# A nanobody against a RelE/ParE family toxin

The target is a RelE/ParE family toxin from a type II toxin-antitoxin system of Lactobacillaceae. The site brings together a strand near its N-terminus, a turn carrying two aspartates, and the largely hydrophobic end of the chain.

Target sequence: MVNINKELIQKELNKLKQKDNKEYQQIERLIFALSLRGRDLNRPQAASLRDDIYELRPKKHRVLYTFLGDDVVLLSICIKSGSKVSSKDFELALKRKKNILF

Starting nanobody: EVQLVESGGGVVQPGGSLRLSCVASRITFSLRYMAWYRQTPGNQRDWLATIYIRGVTFYADSVKGRFTVSRDNAKNTVYLQMNSLRPEDTALYYCRDSLRGYWGQGTLVTVSS

Predicted structure:
Amino acid sequence: MVNINKELIQKELNKLKQKDNKEYQQIERLIFALSLRGRDLNRPQAASLRDDIYELRPKKHRVLYTFLGDDVVLLSICIKSGSKVSSKDFELALKRKKNILF
Amino acid sequence: EVQLVESGGGVVQPGGSLRLSCVASRITFSLRYMAWYRQTPGNQRDWLATIYIRGVTFYADSVKGRFTVSRDNAKNTVYLQMNSLRPEDTALYYCRDSLRGYWGQGTLVTVSS
């Protein structure tokens, strides 16, 4: 079981709750699954990217996250655009991870 | 060899404040994620707060707004400032090196009239 840190994306999650509650509820179910399974969460719910960054896979978005000790930190949320997270969206998550660590 | 030593626990009235300290030895403290947990008898340890290397903080909902974690890398110390204390905050408080998984021995906080 791991602690889920939503703080970096909490404003986006709050907006999504109002604009598309069905998607929001799916993201919350995936976050709950992540809290229970940690690194064991796999496809289709989650996948590994690179640099110890992972993605949760709801229907319309991707939620990027990493593991830091006892915690999972949700780094960014982006709109699914094709089959892959864009380089720009990934680099934002990586920058945020680095700002916590360095 | 690694040693984490908590201090600052004690008895306070509801609404009071305490500041806990945890001094670390034999680690490269500036490179560690430090966390606070608490435990009541018969229960698992509950996570309260984490402070990361650059001082970014993260809190459990139950303590957000009342507790503040901070660090002083020059003193190898992490702090927990606890305000607006309630009887349900009565517990044994532990610090933890969240990266390596080390625990301190705990310091007792009692909130009672």

Numbering runs sequentially along each chain and follows no antibody scheme. All structures and binding effects here are computed predictions, and none comes from a laboratory measurement.

The binder initially meets the target's turn, Leu68 to Asp71, with all three CDRs. CDR2 also reaches the target's tail, Ile100 to Phe102, while CDR2 and framework residues cover Asn3 to Glu7.

## The turn and the N-terminal strand

Trial 1 makes the replacements Y33I and V56L. The binder's Tyr33, in CDR1, rests against the target's Leu68, Gly69 and Leu101, while Val56 in CDR2 has no lasting contact. In the calculations, the pair appears to compromise binding severely. No reliable docking emerges, so the smaller side chain at 33 and the larger one at 56 both remain suspects.

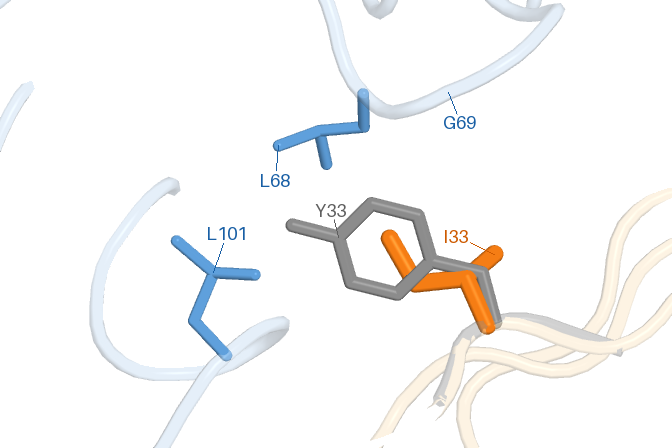
Y33I, laid onto the earlier pose beside target Leu68, Gly69 and Leu101, with the old side chain gray, the new one orange and target residues blue. Each close-up shows one of several predicted models, with close polar atoms joined by dashes; the text counts only contacts that most of the models share.

Trial 2 combines F58L and R100H. The binder's Phe58, in CDR2, lies against the target's Ile4, Asn5 and Asp71, and its Arg100, in CDR3, holds no steady contact. Following these replacements, the complex shows greatly impaired predicted binding. Its arrangement is uncertain, but leucine may cover the strand less well than a flat aromatic ring.

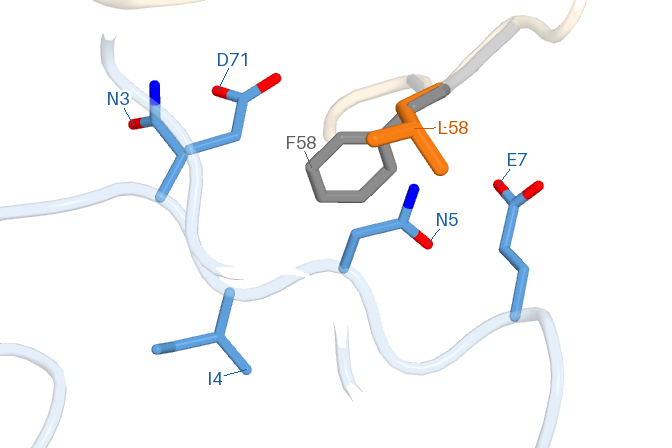
F58L, superposed on the earlier pose near target Ile4, Asn5 and Asp71.

Trial 3 brings Y52T and T57S to CDR2. Tyr52 contacts the target's Leu68 and Ile100 and hydrogen-bonds to Asp71, whereas Thr57 just grazes Glu7. This variant is predicted to bind far less tightly than the best design so far, still the starting one. It finds no dependable pose, plausibly because threonine is too short to span both the hydrophobic patch and the carboxylate.

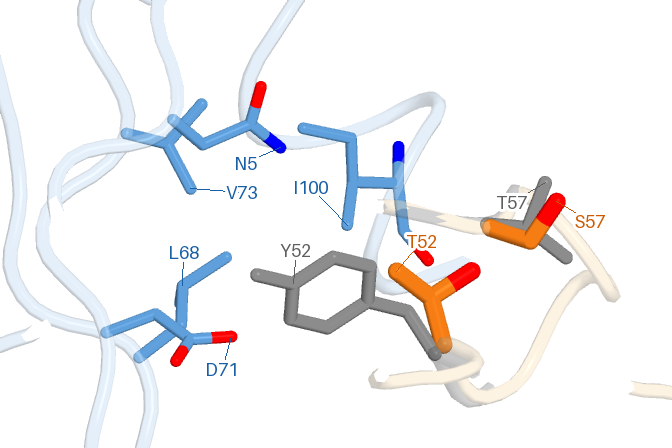
Y52T and T57S, laid onto the earlier pose by target Leu68, Asp71 and Ile100.

Trial 4 pairs R32P with Y33I in CDR1. Arg32 has no regular partner on the target, and Tyr33 touches Leu68, Gly69 and Leu101. Our calculations indicate that the pair favors complex formation, and it becomes the best design so far, with both replacements carried forward. Ile33 keeps only the target's Leu68 and Pro32 makes no steady contact, so the contacts do not explain the gain. Proline may stiffen the loop. Since Y33I also features in trial 1, its partner replacement evidently matters.

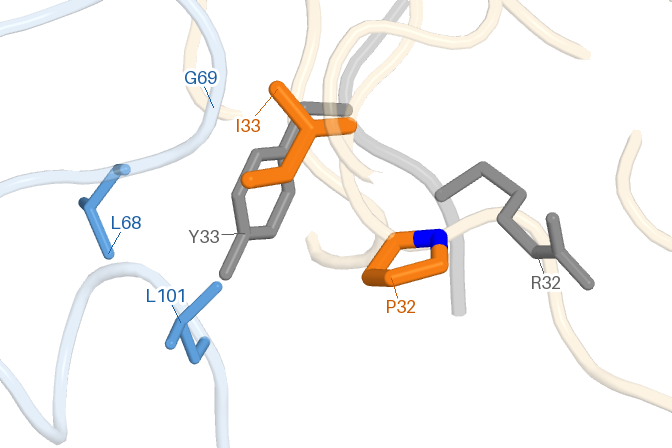
Y33I and R32P with target Leu68, Gly69 and Leu101.

Trial 5 tries F58L with R100S. Phe58 now leans on the target's Asn5 and Asp71, and the binder's Arg100 still has no lasting contact. These replacements are predicted to weaken binding greatly. Leu58 retains Asn5 but loses Asp71, Ser100 engages nothing consistently, and Ile33 picks up the target's Leu101. The ring probably helps bridge strand and turn, although both F58L variants also remove Arg100, leaving the cause unseparated.

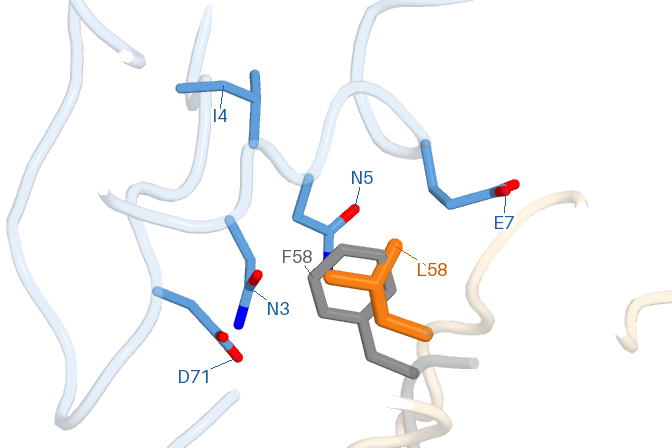
F58L against target Asn3, Ile4, Asn5, Glu7 and Asp71.

## The tail and the two aspartates

Trial 6 introduces R54G and S98L. The binder's Arg54, in CDR2, hydrogen-bonds to the backbone of the target's Asn99 and Phe102 and lies along Leu101 and Phe102. Its Ser98, in CDR3, bonds to both the backbone and side chain of Asp70. In the modelling, the pair appears to compromise binding badly. No convincing complex forms, perhaps because neither new side chain can donate a hydrogen bond.

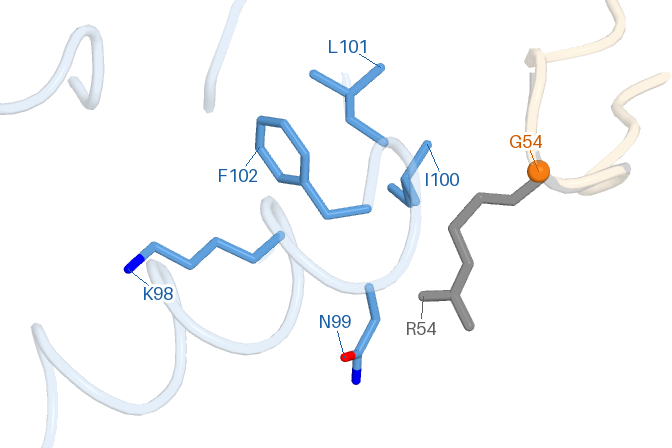
R54G, superposed on the earlier pose beside target Asn99 to Phe102.

Trial 7 makes T50I and S98T. Thr50, in CDR2, touches and hydrogen-bonds to the target's Asp71, while Ser98 bonds to Asp70. After these replacements, the complex shows sharply impaired predicted binding. The pose is unresolved. Threonine preserves a hydroxyl at 98, but isoleucine at 50 would put a hydrocarbon against a carboxylate, making it the likelier problem.

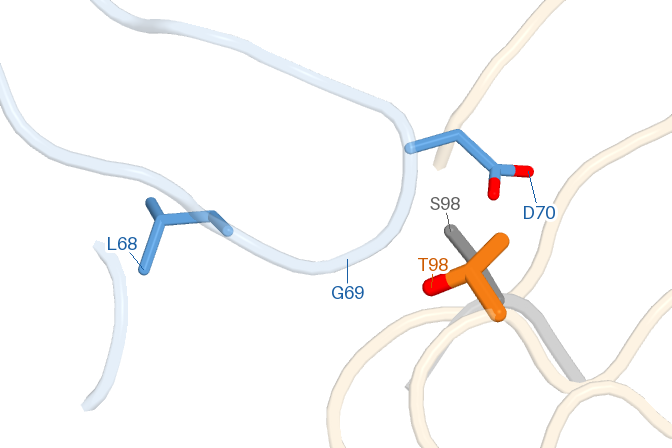
S98T, laid onto the earlier pose by target Leu68, Gly69 and Asp70.

Trial 8 combines I53W and R54Y in CDR2. Ile53 only brushes the target's Leu101, and Arg54 holds the tail's backbone. The variant is expected to bind much less tightly than the best design so far. It has no trustworthy pose. Two bulky rings may crowd the tail, and tyrosine cannot reproduce arginine's set of hydrogen-bond donors.

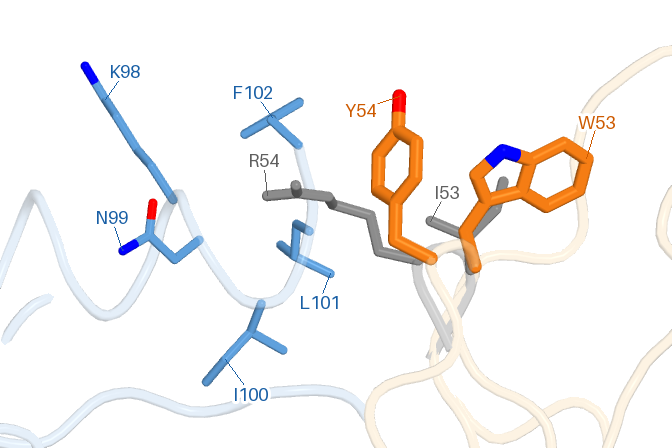
R54Y and I53W, superposed on the earlier pose near target Asn99 to Phe102.

Trial 9 applies I33Y and Y52F. Ile33 touches the target's Leu68, while Tyr52 contacts Leu68 and Ile100 and bonds to Asp71. Our calculations indicate that the pair strongly disfavors complex formation, leaving no well-defined pose. Phenylalanine lacks the hydroxyl that serves Asp71, a plausible cause, though the restored Tyr33 might also sit poorly beside Pro32.

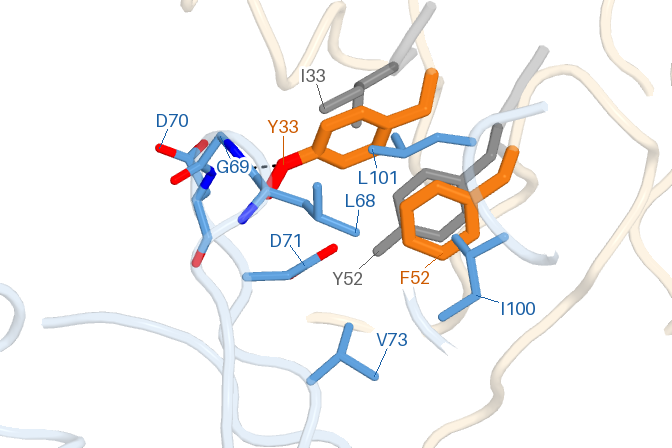
Y52F and I33Y with target Leu68, Asp71, Ile100 and Leu101.

Trial 10 makes R54M and S98H, changing the binder's links to the target's tail and Asp70, respectively. Together they are predicted to weaken binding severely, and the docking is unreliable. Methionine keeps much of arginine's length without its charge or donors, which hints that packing alone is insufficient. Histidine may also be too large at 98.

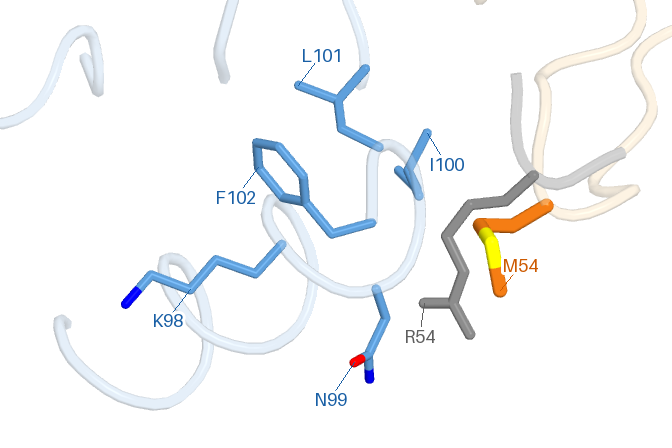
R54M beside target Asn99, Ile100, Leu101 and Phe102.

Trial 11 pairs Y52N with I53Y. Tyr52 spans the target's Leu68, Ile100 and Asp71, and Ile53 grazes Leu101. By the calculations, the pair appears to compromise binding heavily. No settled pose results. Asparagine can donate a hydrogen bond but probably lacks the necessary reach and hydrophobic surface, and a ring at 53 may add crowding.

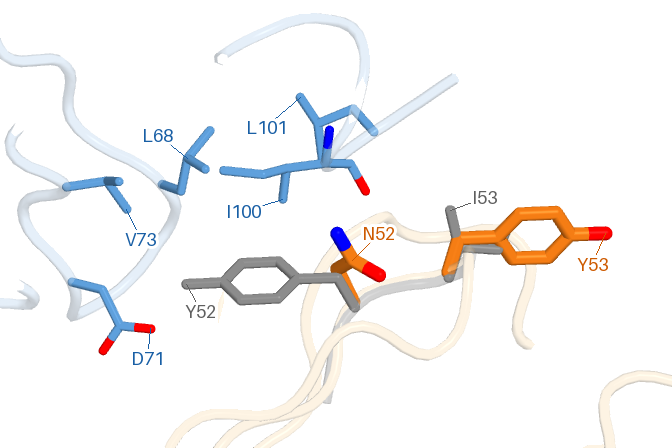
Y52N and I53Y, laid onto the earlier pose by target Leu68, Asp71, Ile100 and Leu101.

Trial 12 introduces R54H and R96E. Arg54 grips the target's tail, and Arg96, in CDR3, lies against Asp70 and forms a salt bridge with it. Following both replacements, the complex shows far poorer predicted binding. Its geometry is uncertain, but glutamate would be expected to repel Asp70, and histidine may fall short of the tail's backbone.

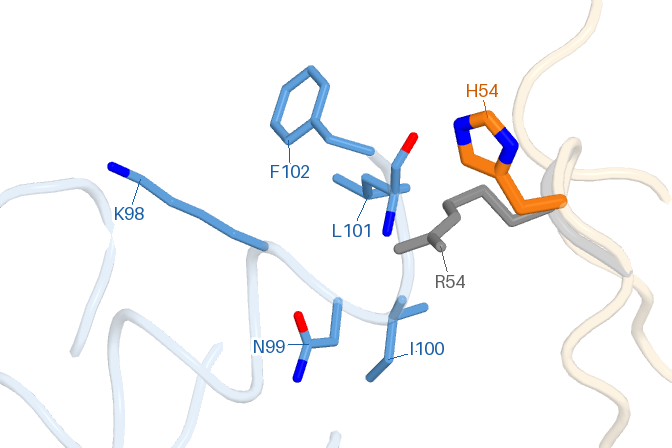
R54H, superposed on the earlier pose near target Asn99 to Phe102.

Trial 13 combines I33V and S98T. Ile33 rests on the target's Leu68, and Ser98 hydrogen-bonds to Asp70. This variant is predicted to bind about as tightly as the best design so far, and is not carried forward. Val33 only skims the target's Leu68, Asp71 and Leu101, Thr98 exchanges the hydrogen bonds for packing against Gly69 and Asp70, and Arg54 loses Leu101. Serine's bonds therefore seem dispensable when a small side chain fills the space, which points further toward T50I in trial 7.

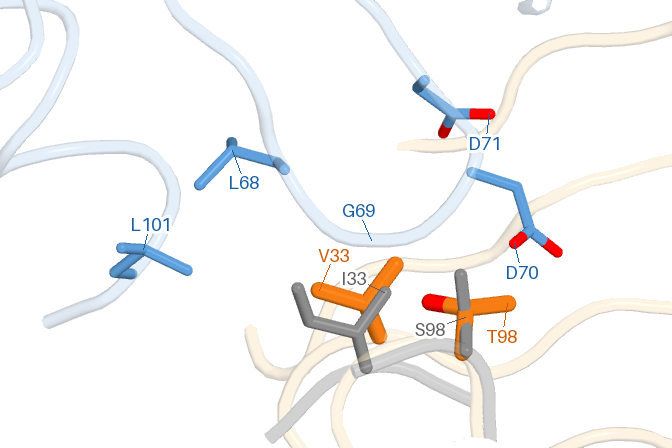
S98T and I33V with target Leu68, Gly69, Asp70, Asp71 and Leu101.

Trial 14 makes T50H and R54V. Thr50 bonds to the target's Asp71, and Arg54 to the backbone of Asn99 and Phe102. Our calculations indicate that the pair greatly disfavors complex formation. No credible pose is found. Valine offers the tail no side-chain donor, and histidine, though polar, may not fit threonine's space.

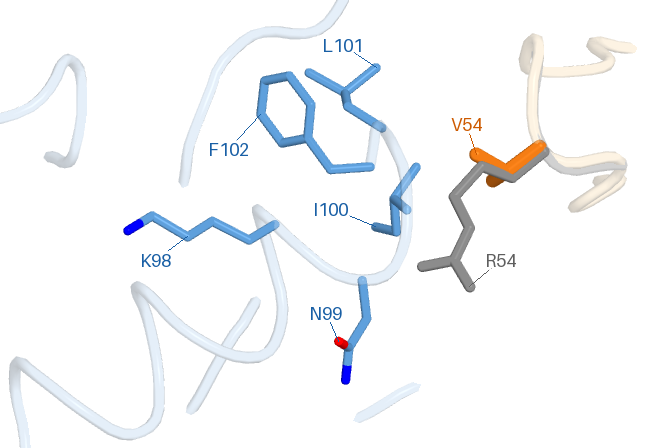
R54V, laid onto the earlier pose beside target Asn99 to Phe102.

Trial 15 tries R54Y with R96H, replacing the arginines that engage the target's tail and Asp70. These changes are predicted to weaken binding drastically, with no dependable docking. Histidine is short and mostly neutral, so it is probably a poor salt-bridge partner, while tyrosine again removes the guanidinium group at 54.

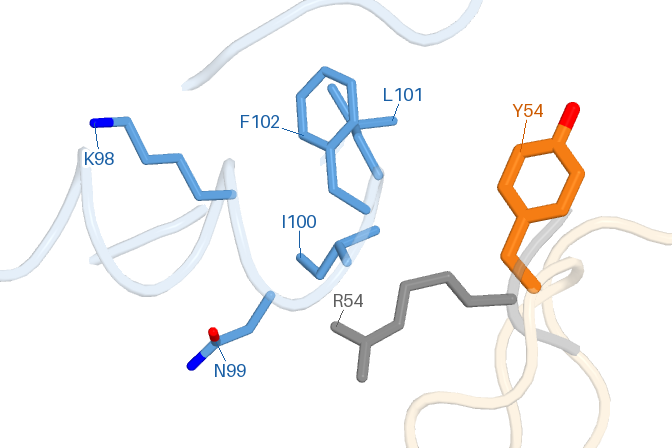
R54Y with target Asn99, Ile100, Leu101 and Phe102.

## The rim and the acidic center

Trial 16 introduces V56S and L99F. The binder's Val56 lightly touches the target's Ile100, and its Leu99, in CDR3, grazes Gly69. In the calculations, the pair appears to boost binding, and both replacements are carried into the new best design so far. Ser56 still just brushes Ile100, Phe99 has no steady contact, and Phe58 gains the target's Glu7. These contacts explain little. An indirect effect on loop shape is possible, and neither replacement can be credited alone.

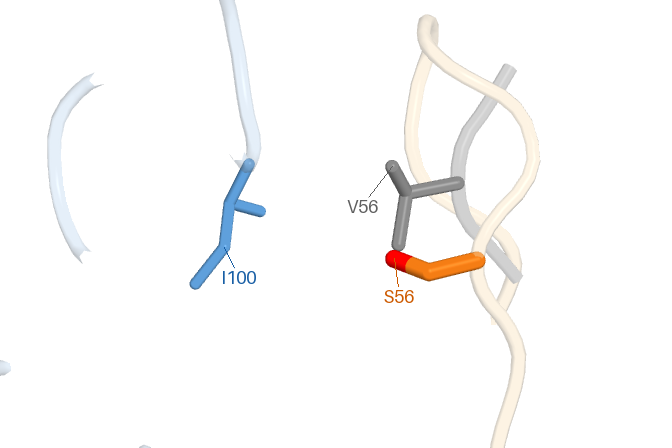
V56S beside target Ile100.

Trial 17 combines T50R and R96K. Thr50 hydrogen-bonds to the target's Asp71, and Arg96 pairs with Asp70. Following these replacements, the complex shows severely impaired predicted binding and no reliable pose. Both new residues are positive, so complementary charge seems insufficient. Arginine may be too bulky at 50, and lysine may miss the guanidinium's geometry at 96.

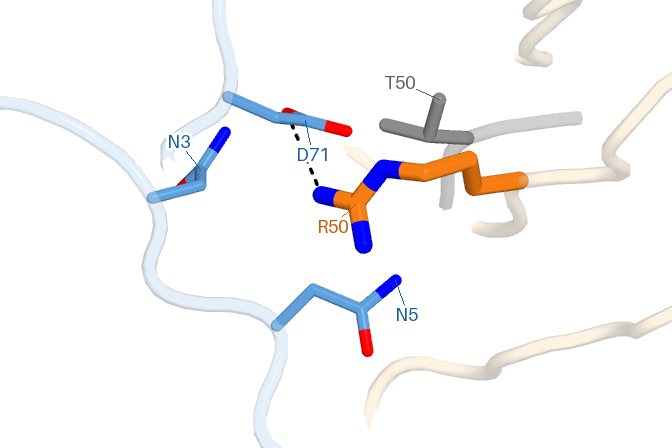
T50R near target Asn3, Asn5 and Asp71.

## What the site asks of a binder

The best design overall is that of trial 16, carrying R32P, Y33I, V56S and L99F. It is predicted to bind far better than the start, and its modelled interface is well defined.

Final nanobody: EVQLVESGGGVVQPGGSLRLSCVASRITFSLPIMAWYRQTPGNQRDWLATIYIRGSTFYADSVKGRFTVSRDNAKNTVYLQMNSLRPEDTALYYCRDSFRGYWGQGTLVTVSS

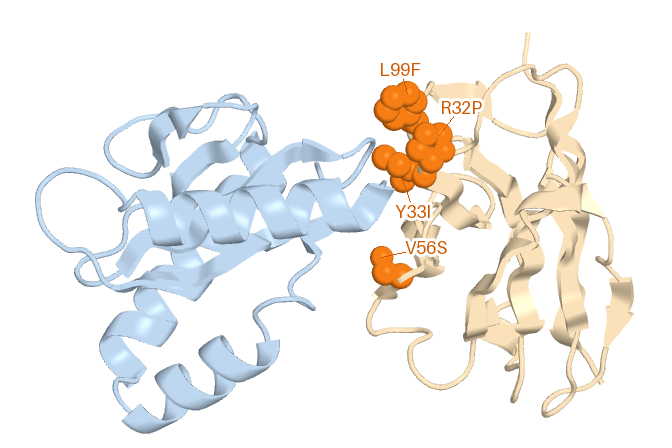
The whole final complex, with the target pale blue, the binder pale orange and the side chains that differ from the start as orange spheres.

The predictions favor precise partners for the target's two aspartates. Asp70 takes a salt bridge from the binder's Arg96 and hydrogen bonds from Tyr37 and Ser98, with threonine tolerated at 98 alongside Val33. Asp71 takes hydroxyls from the compact Thr50 and from Tyr52, whose ring also covers the target's Leu68 and Ile100.

At the target's tail, they favor the binder's Arg54, which combines backbone hydrogen bonds with packing, and the aliphatic Ile53 against Leu101. Along the N-terminal strand, they favor the rings of Phe58 and Trp47, with Lys64 pairing with Glu7. The binder's Tyr37, Trp47 and Lys64 are never varied, so their roles rest on modelled contacts alone.

The predictions argue against bulk at binder positions 50, 53 and 98, losing the ring or hydroxyl at 52, leucine at 58, and replacing either Arg54 or Arg96, although every such change is tested with a second replacement. They favor keeping this core intact and exploring its rim, as with Pro32 plus Ile33 and Ser56 plus Phe99.